An antibody aimed at this site on the CRISPR-associated endoribonuclease Cas2 faces a chemically mixed surface. Lysines and a glutamate share a helical stretch with valine, leucine and tryptophan, so the binder has to cover nonpolar atoms without stranding charges away from water or a partner. All structures and binding effects here are computed estimates, and none has been tested by experiment.

The target sequence is: MSSKKWYLLSYDIRDPKRLRRAAKAILGRGERVQYSVFRCRLTKVQLEKLLWEMGKFLQEEDSLMVIGLCGSCVRRIEQIGEHVEWPEIEDTFDII

The starting antibody Fv is: VH: QVQLVQSGAEVKKPGASVKVSCKASGYNFKLSYIHWVRQAPGQGLEYMGWIFPQNGQTNYAQKFQGRVTMTRDTSISTVYMEVRRLRSDDTAVYYCATSVGDDSVWGQGTLVTVSS VL: DIVMTQSPSSLSASVGDRVTITCRASQNIDNELHWYQHEPGKAPKLLIYAASNRAGGVTSRFSGSGSGTDFTLTISTLQPEDFATYYCLQVFSDPWTFGGGTKVDIK

Folding the sequences together gives this model.
């Protein structure tokens, strides 16, 4: 059993320096799935830490969206075109 | 640098409500979870729940579900924790914290006394 | 809820003693456990996070070990400022829960 959850992170940052810093911080803990969209597999504490670090440089005009995903939610993601496959879900082992 | 300053001590009667404030400074208020912990006299620490100020999402420990409400006002970088239908066993020092991890910053504590 | 059983509930020790405090979780929590030091009238202070990692500014005489269900906090050489109450906190699942605490008193 794991406390880690999938999180989808998406930002709208117009400053090039802050944009690069945001991508670097998130890529240290996850993977890019689109230009401004990332997926991370994190515990709650790890998510809190990532957001704390991003808060050091994000400005009022920047936006960040964070979505926690359940296993069935991940299975329902539809991707069209070039993309990175999602790993299989571990939820079924929790029943045993 | 990073500070959490809580509102002052309160004395309440059973059945009343109390709303404790926690004002943040020195960091990005919207992107840091605020956790609430209390300690009754002569007892151990008790976790109450968290709020995420960006979107106002909350999670409450089962014991407090239905009696506790956490809110925020992003314009003044402040979170609020309200306990309703107070009982004498709600007498405690209430703390807010930015995180319970390695960089945690805690408020100074707010004593709430519930007595008839 | 995950129950954290902390032992002993209190102990008496002298400056220079080695002190060992344990926590047992009611289920596997991997390494998702923190240790706190708490003095009445002050906010809790984080000592150890993720079972074994020392928080910033915490002296090396504090160490943590364990994983799964059994965890230990060790103070290698007790100092006068270490007389306090110590708590474990599991952060594996909501709601997060503290252990009952261990009061370390001067002998």
């Amino acid at each position: 059993m794991s406390s880690k959850k999938w999180y989808l992170l998406s930002y709208d940052i117009r400053d090039p320096k802050r944009l690069r810093r945001a991508a670097k911080a998130i890529l240290g803990r996850g993977e890019r799935v689109q230009y401004s969209v990332f997926r991370c597999r994190l515990t709650k504490v790890q998510l809190e830490k990532l957001l704390w670090e991003m808060g050091k440089f994000l400005q009022e005009e920047d936006s960040l969206m964070v979505i926690g995903l359940c296993g069935s939610c991940v299975r329902r993601i539809e991707q069209i075109g070039e993309h990175v496959e999602w790993p299989e879900i571990e939820d079924t082992f929790d029943i045993i | 640098q990073v500070q959490l300053v809580q509102s002052g001590a309160e004395v309440k009667k059973p059945g009343a409500s109390v709303k404790v404030s926690c004002k943040a400074s020195g960091y990005n208020f919207k992107l840091s979870y605020i956790h609430w912990v209390r300690q009754a006299p002569g007892q151990g620490l008790e976790y109450m729940g968290w709020i995420f100020p960006q979107n106002g999402q909350t999670n409450y420990a089962q014991k407090f579900q239905g009696r506790v409400t956490m809110t925020r006002d992003t314009s003044i970088s402040t979170v609020y924790m309200e306990v309703r239908r107070l009982r004498s066993d709600d007498t405690a020092v209430y703390y807010c914290a930015t995180s319970v991890g390695d960089d945690s910053v805690w408020g100074q504590g707010t004593l709430v006394t519930v007595s008839s | 809820d995950i129950v954290m059983t902390q032992s002993p509930s209190s102990l008496s020790a002298s400056v220079g003693d080695r002190v060992t405090i344990t926590c047992r979780a009611s289920q596997n929590i991997d390494n998702e456990l923190h240790w706190y030091q708490h003095e009445p009238g002050k906010a809790p202070k984080l000592l150890i996070y993720a079972a074994s990692n020392r928080a910033g500014g915490v002296t090396s005489r504090f160490s943590g070990s364990g994983s799964g269900t059994d965890f230990t906090l060790t103070i290698s050489t007790l100092q006068p400022e270490d007389f306090a109450t110590y708590y474990c906190l599991q952060v594996f699942s909501d709601p997060w829960t503290f252990g009952g605490g261990t009061k370390v008193d001067i002998k």

Antibody residues are marked HC for the heavy chain or LC for the light chain and are numbered sequentially along each. Unmarked residues belong to the target. Each mutant is built on, and compared with, the best design so far, called the incumbent.

The first mutant is HC Y27V + HC D102E + LC D94Y. In the starting design, HC Y27 in CDR-H1 rests against W52, HC D102 in CDR-H3 forms a salt bridge with K49, and LC D94 in CDR-L3 has no lasting contact. On the predictions, should this trio go into an affinity-maturation round?

Yes, it is predicted to boost binding, and it becomes the incumbent. LC Y94 lies against K44 and V45 and hydrogen bonds to E48. HC V27 still touches W52, which HC S99 and HC D103 now also reach, while HC E102 gives up the salt bridge and LC E32 loses its contacts with S3 and T43. The tyrosine plausibly helps by offering a ring to nonpolar atoms and a hydroxyl to the glutamate, but three simultaneous changes leave the credit undivided.

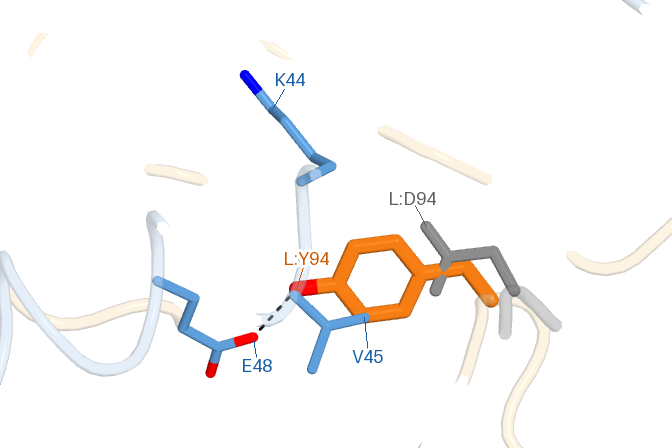
LC D94Y beside K44, V45 and E48, with the earlier binder laid onto the new pose, the old side chain gray, the new one orange and target residues blue. Dashes in these pictures mark polar contacts in a single prediction; only those that persist from model to model count as bonds in the text.

LC W96, in CDR-L3, now sits against E48. What is the expected affinity change for LC W96H?

A large decrease, so the incumbent stays. The antibody adopts a different pose, in which LC H96 hydrogen bonds to the backbone of the target's I96, at the end of its chain. The smaller, more polar ring may give the original pose too little support in this background.

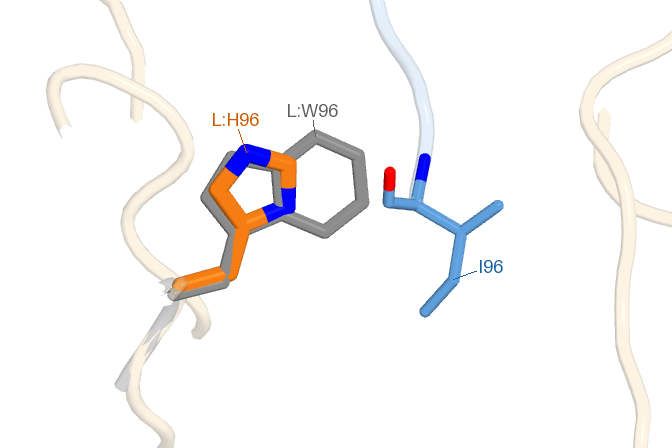
LC W96H near the target's I96, with the earlier binder laid onto the new pose.

HC Y33 in CDR-H1 touches E48, and HC Q57 in CDR-H2 hydrogen bonds to K44. Should we expect HC Y33F + HC Q57E to boost binding?

Yes, a boost is predicted, and both changes are carried forward. HC F33 contacts K44 as well as E48, and HC E57 makes a salt bridge with K44. Replacing a neutral amide with a carboxylate suits a lysine neighbor, although this pair cannot separate that effect from the removal of the tyrosine hydroxyl.

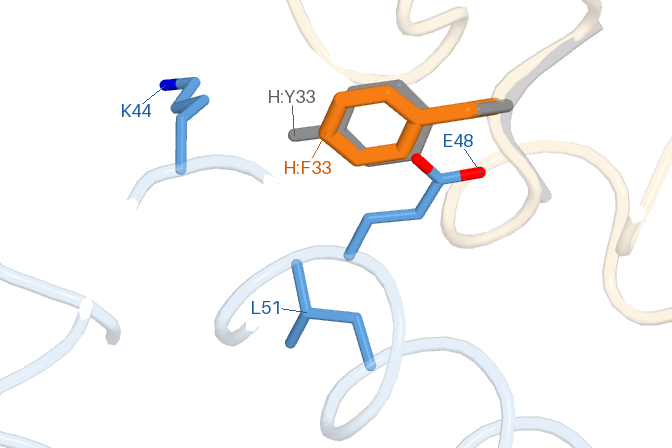
HC Y33F with target residues K44, E48 and L51.

Now take HC F33Y + LC W96H, where the outgoing phenylalanine touches K44 and E48 and the outgoing tryptophan touches E48. In the model, does this tighten or loosen the complex?

Neither: predicted binding is about the same, and the incumbent is kept. HC Y33 touches E48 alone, and LC H96 settles against V45. This mutant differs from the earlier histidine mutant only in having HC E57, which suggests that the glutamate steadies the pose enough for histidine to be tolerated. The cost of a change can depend on the rest of the interface.

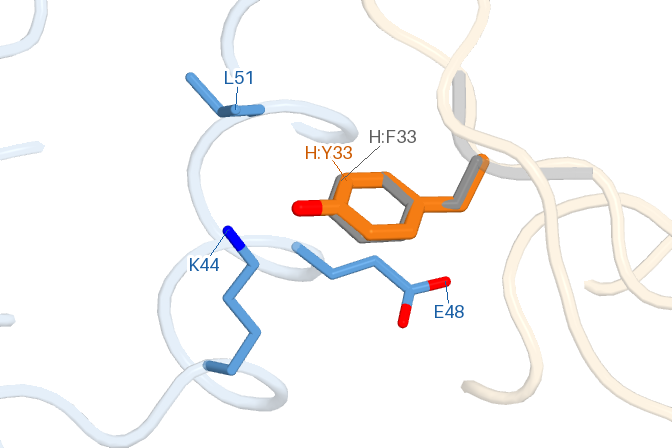
HC F33Y with target residues K44, E48 and L51.

HC D103 in CDR-H3 lies against W52, hydrogen bonds to it and forms a salt bridge with K56, though it also sits near the like-charged E53. LC Y94 contacts K44, V45 and E48. Is the prediction for HC D103F + LC Y94V better, worse or a tie?

Far worse, and neither change is kept. The model cannot place the antibody with confidence, so there are no new contacts to read. Phenylalanine cannot reproduce the aspartate's polar bonds, and valine lacks tyrosine's reach and hydroxyl. Either loss, or both, could be responsible.

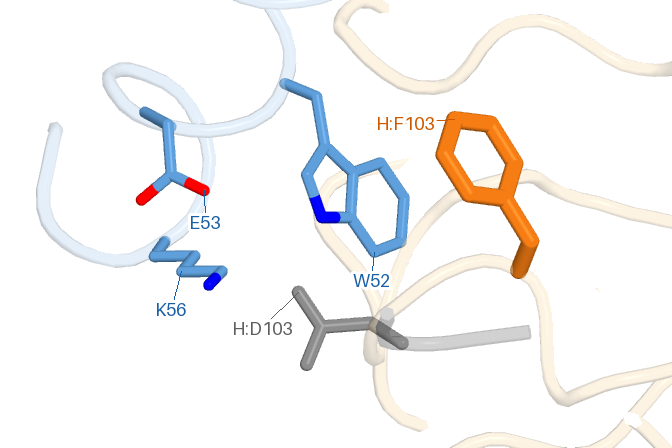
HC D103F laid onto the earlier design's pose, with W52, E53 and K56.

Consider HC S99Y + LC V91W + LC Y94D. HC S99 in CDR-H3 touches and hydrogen bonds to W52, LC V91 in CDR-L3 only grazes V45, and LC Y94 spans K44, V45 and E48. Is this mutant expected to keep, gain or lose binding?

It is expected to lose a great deal, and the incumbent stands. The pose shifts, with HC Y99 against K49, LC W91 against V45 and LC D94 making no stable contact. HC S32 and HC T98 come away from W52, and the HC E57 salt bridge breaks. Two bulky additions may push the antibody off its seat just as the tyrosine's support is removed.

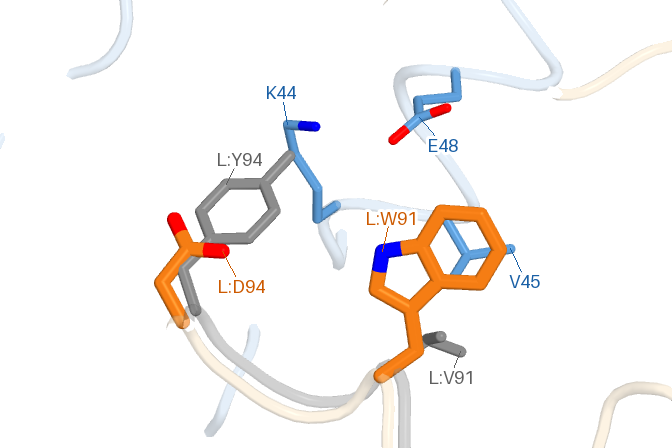
LC Y94D and LC V91W near K44, V45 and E48, with the earlier binder laid onto the new pose.

HC N28 in CDR-H1 rests on G55, while LC Y94 has its contacts with K44, V45 and E48. Would the model recommend HC N28W + LC Y94Q for affinity maturation?

No, it is predicted to undermine binding severely and is set aside. HC W28 still rests on G55, but LC Q94 only brushes K44. The pose moves, costing the HC E57 salt bridge and the HC D103 hydrogen bond to W52. Glutamine can form hydrogen bonds but has no broad flat face, which may explain part of the decline; the tryptophan's own effect is unresolved.

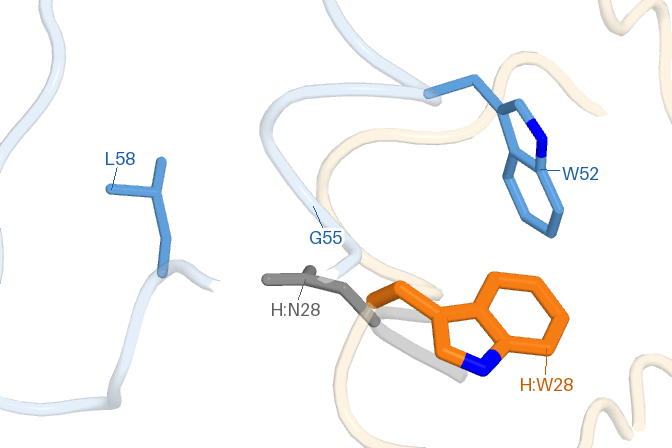
HC N28W with target residues W52, G55 and L58.

In the incumbent, HC V27 touches W52, LC Y94 touches K44, V45 and E48, and LC W96 touches E48. What affinity change is expected for HC V27Y + LC Y94D + LC W96Y?

A large decrease, so none of these is adopted. HC Y27 still meets W52, and LC Y96 contacts V45 and hydrogen bonds to E48, while LC D94 hardly reaches K44. CDR-H1 picks up contacts with G55 and L58, but HC D103 leaves W52. A tyrosine at LC 96 apparently cannot stand in for the one at LC 94 in this combination, even though it finds some of the same partners.

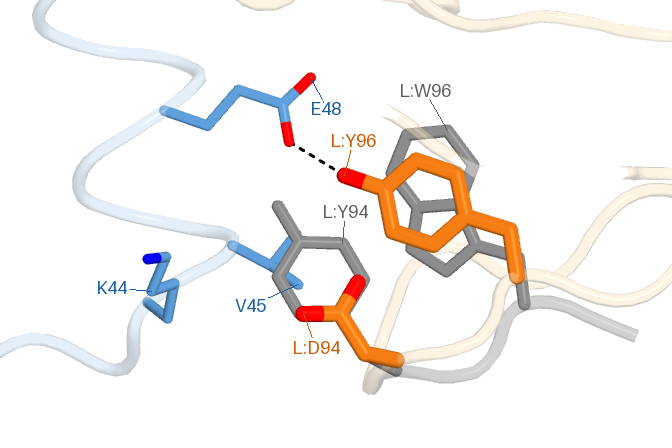
LC Y94D and LC W96Y with target residues K44, V45 and E48.

The ring of HC F33 lies against K44 and E48. Should we expect HC F33Q to boost binding?

No, a steep decline is predicted, and phenylalanine stays. No reliable pose emerges. Although an amide might seem a natural partner for charged residues, lysine and glutamate also have hydrocarbon stems, and a rigid ring probably covers these better than a flexible polar chain.

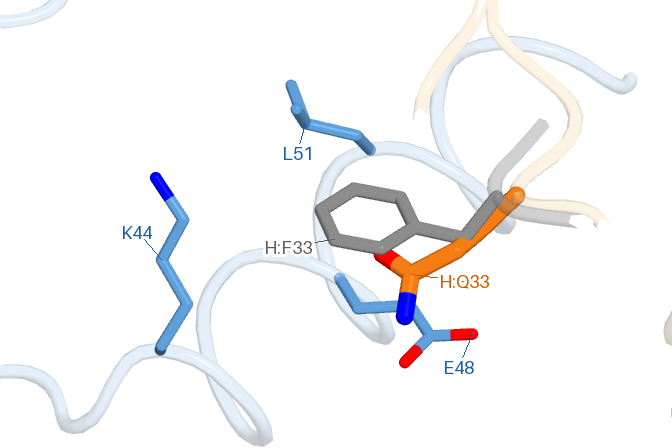
HC F33Q laid onto the earlier design's pose, with K44, E48 and L51.

LC E32 in CDR-L1 forms a salt bridge with K49 in the incumbent, and LC Y94 covers K44 and V45 while bonding to E48. Does LC E32D + LC Y94A tighten or loosen the modeled complex?

It loosens it greatly, leaving no trustworthy pose, and the incumbent remains. Aspartate keeps the charge but is one carbon shorter and may fall short of K49, while alanine removes the whole phenol group. The two effects cannot be told apart here.

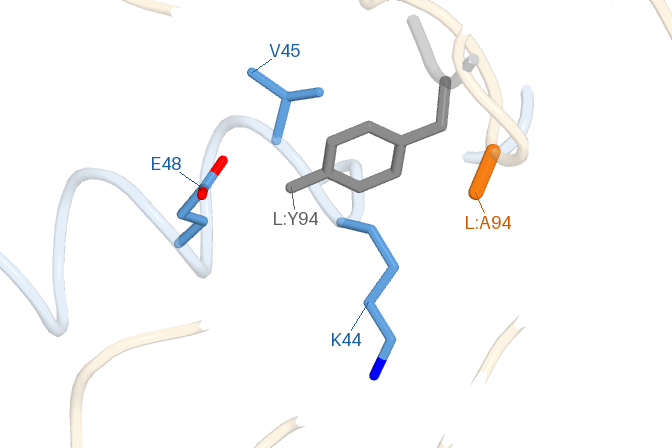
LC Y94A with target residues K44, V45 and E48.

HC S99 touches W52 and hydrogen bonds to it. Does HC S99G come out better, worse or tied in the prediction?

Better, and it becomes the incumbent. HC G99 scarcely touches W52, but neighboring HC V100 now packs against that ring, and HC D103 no longer sits close to E53. Glycine's small size and backbone freedom probably let CDR-H3 settle more favorably, which would outweigh the lost hydrogen bond.

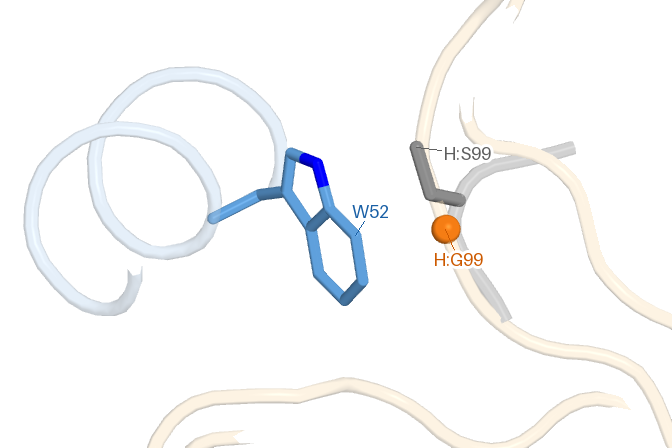
HC S99G beside the target's W52.

In this incumbent, HC F33 rests on E48. Is HC F33N likely, by the model, to keep, gain or lose binding?

It is predicted to lose binding and is not kept. HC N33 still touches E48, so the contacts alone do not explain the drop. As with glutamine, an amide seems a poor substitute for an aromatic surface.

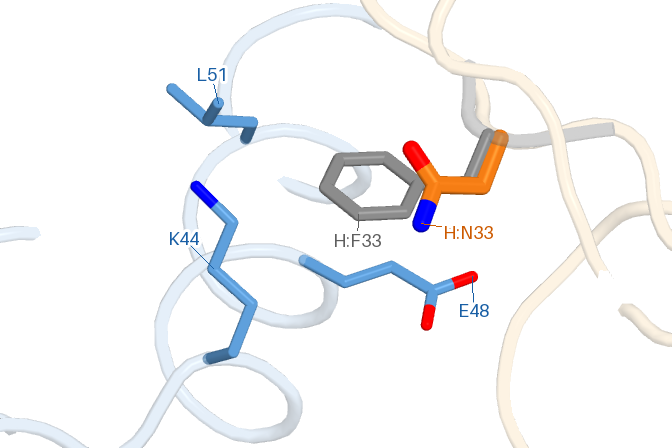
HC F33N with target residues K44, E48 and L51.

HC G99 makes only glancing contact with W52, and HC E102 has no steady partner. On the computed evidence, does HC G99S + HC E102D belong in an affinity-maturation round?

No, it is predicted to weaken binding, so the incumbent holds. HC S99 touches W52 again, HC V100 leaves it, and HC D103 returns to the vicinity of E53. HC D102 finds no partner either. This mirrors the effects of introducing glycine, making serine the likelier cause, though the aspartate may contribute.

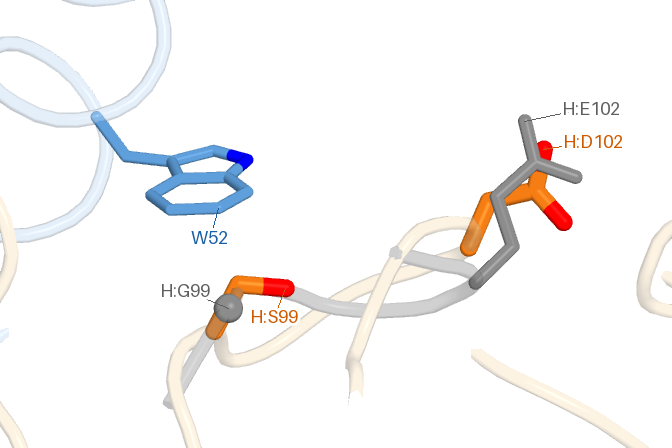
HC G99S and HC E102D with the target's W52.

LC Y94 still lies on K44 and V45 and hydrogen bonds to E48. What is the expected affinity change for LC Y94D alone?

A decrease, and tyrosine is retained. LC D94 only skims K44, and the HC E57 salt bridge disappears; new contacts from HC V2 to W52 and HC V100 to E48 do not compensate. This single change isolates the advantage of tyrosine over aspartate, which presumably covers too little surface and brings a negative charge toward E48.

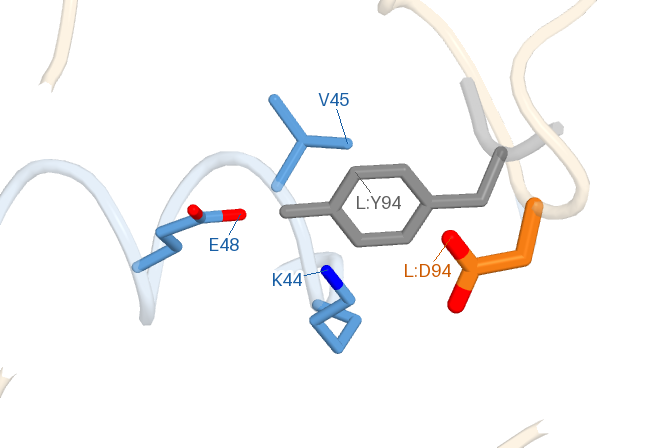
LC Y94D with target residues K44, V45 and E48.

HC G99 sits at the very edge of contact with W52. Should we expect HC G99Q to boost binding?

No, expect a sharp decline: the model finds no dependable pose, and glycine stays. With glycine favored over serine, and tyrosine part of another poorly ranked mutant, the simplest reading is that this position has little room for a side chain.

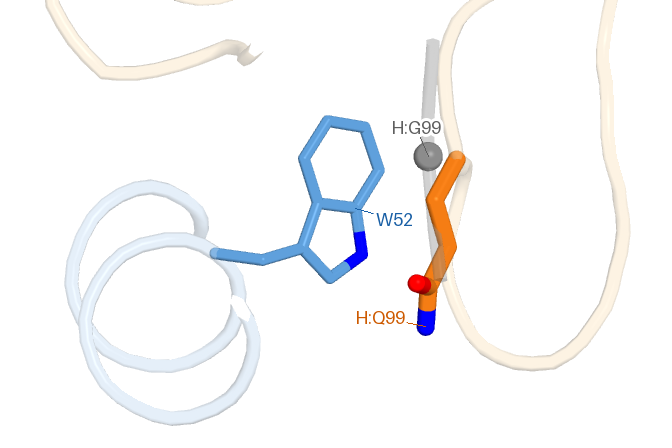
HC G99Q laid onto the earlier design's pose, beside W52.

The best design overall is therefore the incumbent carrying HC Y27V + HC Y33F + HC Q57E + HC S99G + HC D102E + LC D94Y. It is predicted to bind far better than the start, with a confidently modeled interface.

Its sequence is: VH: QVQLVQSGAEVKKPGASVKVSCKASGVNFKLSFIHWVRQAPGQGLEYMGWIFPQNGETNYAQKFQGRVTMTRDTSISTVYMEVRRLRSDDTAVYYCATGVGEDSVWGQGTLVTVSS VL: DIVMTQSPSSLSASVGDRVTITCRASQNIDNELHWYQHEPGKAPKLLIYAASNRAGGVTSRFSGSGSGTDFTLTISTLQPEDFATYYCLQVFSYPWTFGGGTKVDIK

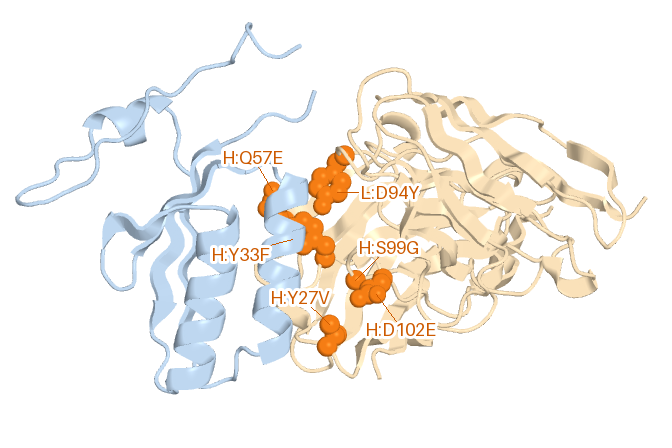
The whole final complex, with the target pale blue, the binder pale orange and side chains that differ from the start as orange spheres.

Around K44, V45 and E48, the predictions favor aromatic cover with well-placed polar partners. That means tyrosine at LC 94, whose hydroxyl reaches E48, and a ring at HC 33, supported by HC H35 bonding to E48 and HC W50 lying on K44. Around W52 they favor glycine at HC 99, which appears to let HC V100 join HC V27, HC S32 and HC D103 against the tryptophan. Acidic side chains pair with the lysines: HC E57 with K44, LC E32 with K49 and HC D103 with K56, although the last two were altered only alongside LC 94 and their individual worth is uncertain.

The predictions disfavor amides at HC 33, larger residues at HC 99 and loss of the LC 94 tyrosine, which accompanied a decline every time. Tryptophan is the safer choice at LC 96, since histidine is tolerated there only when HC E57 is present.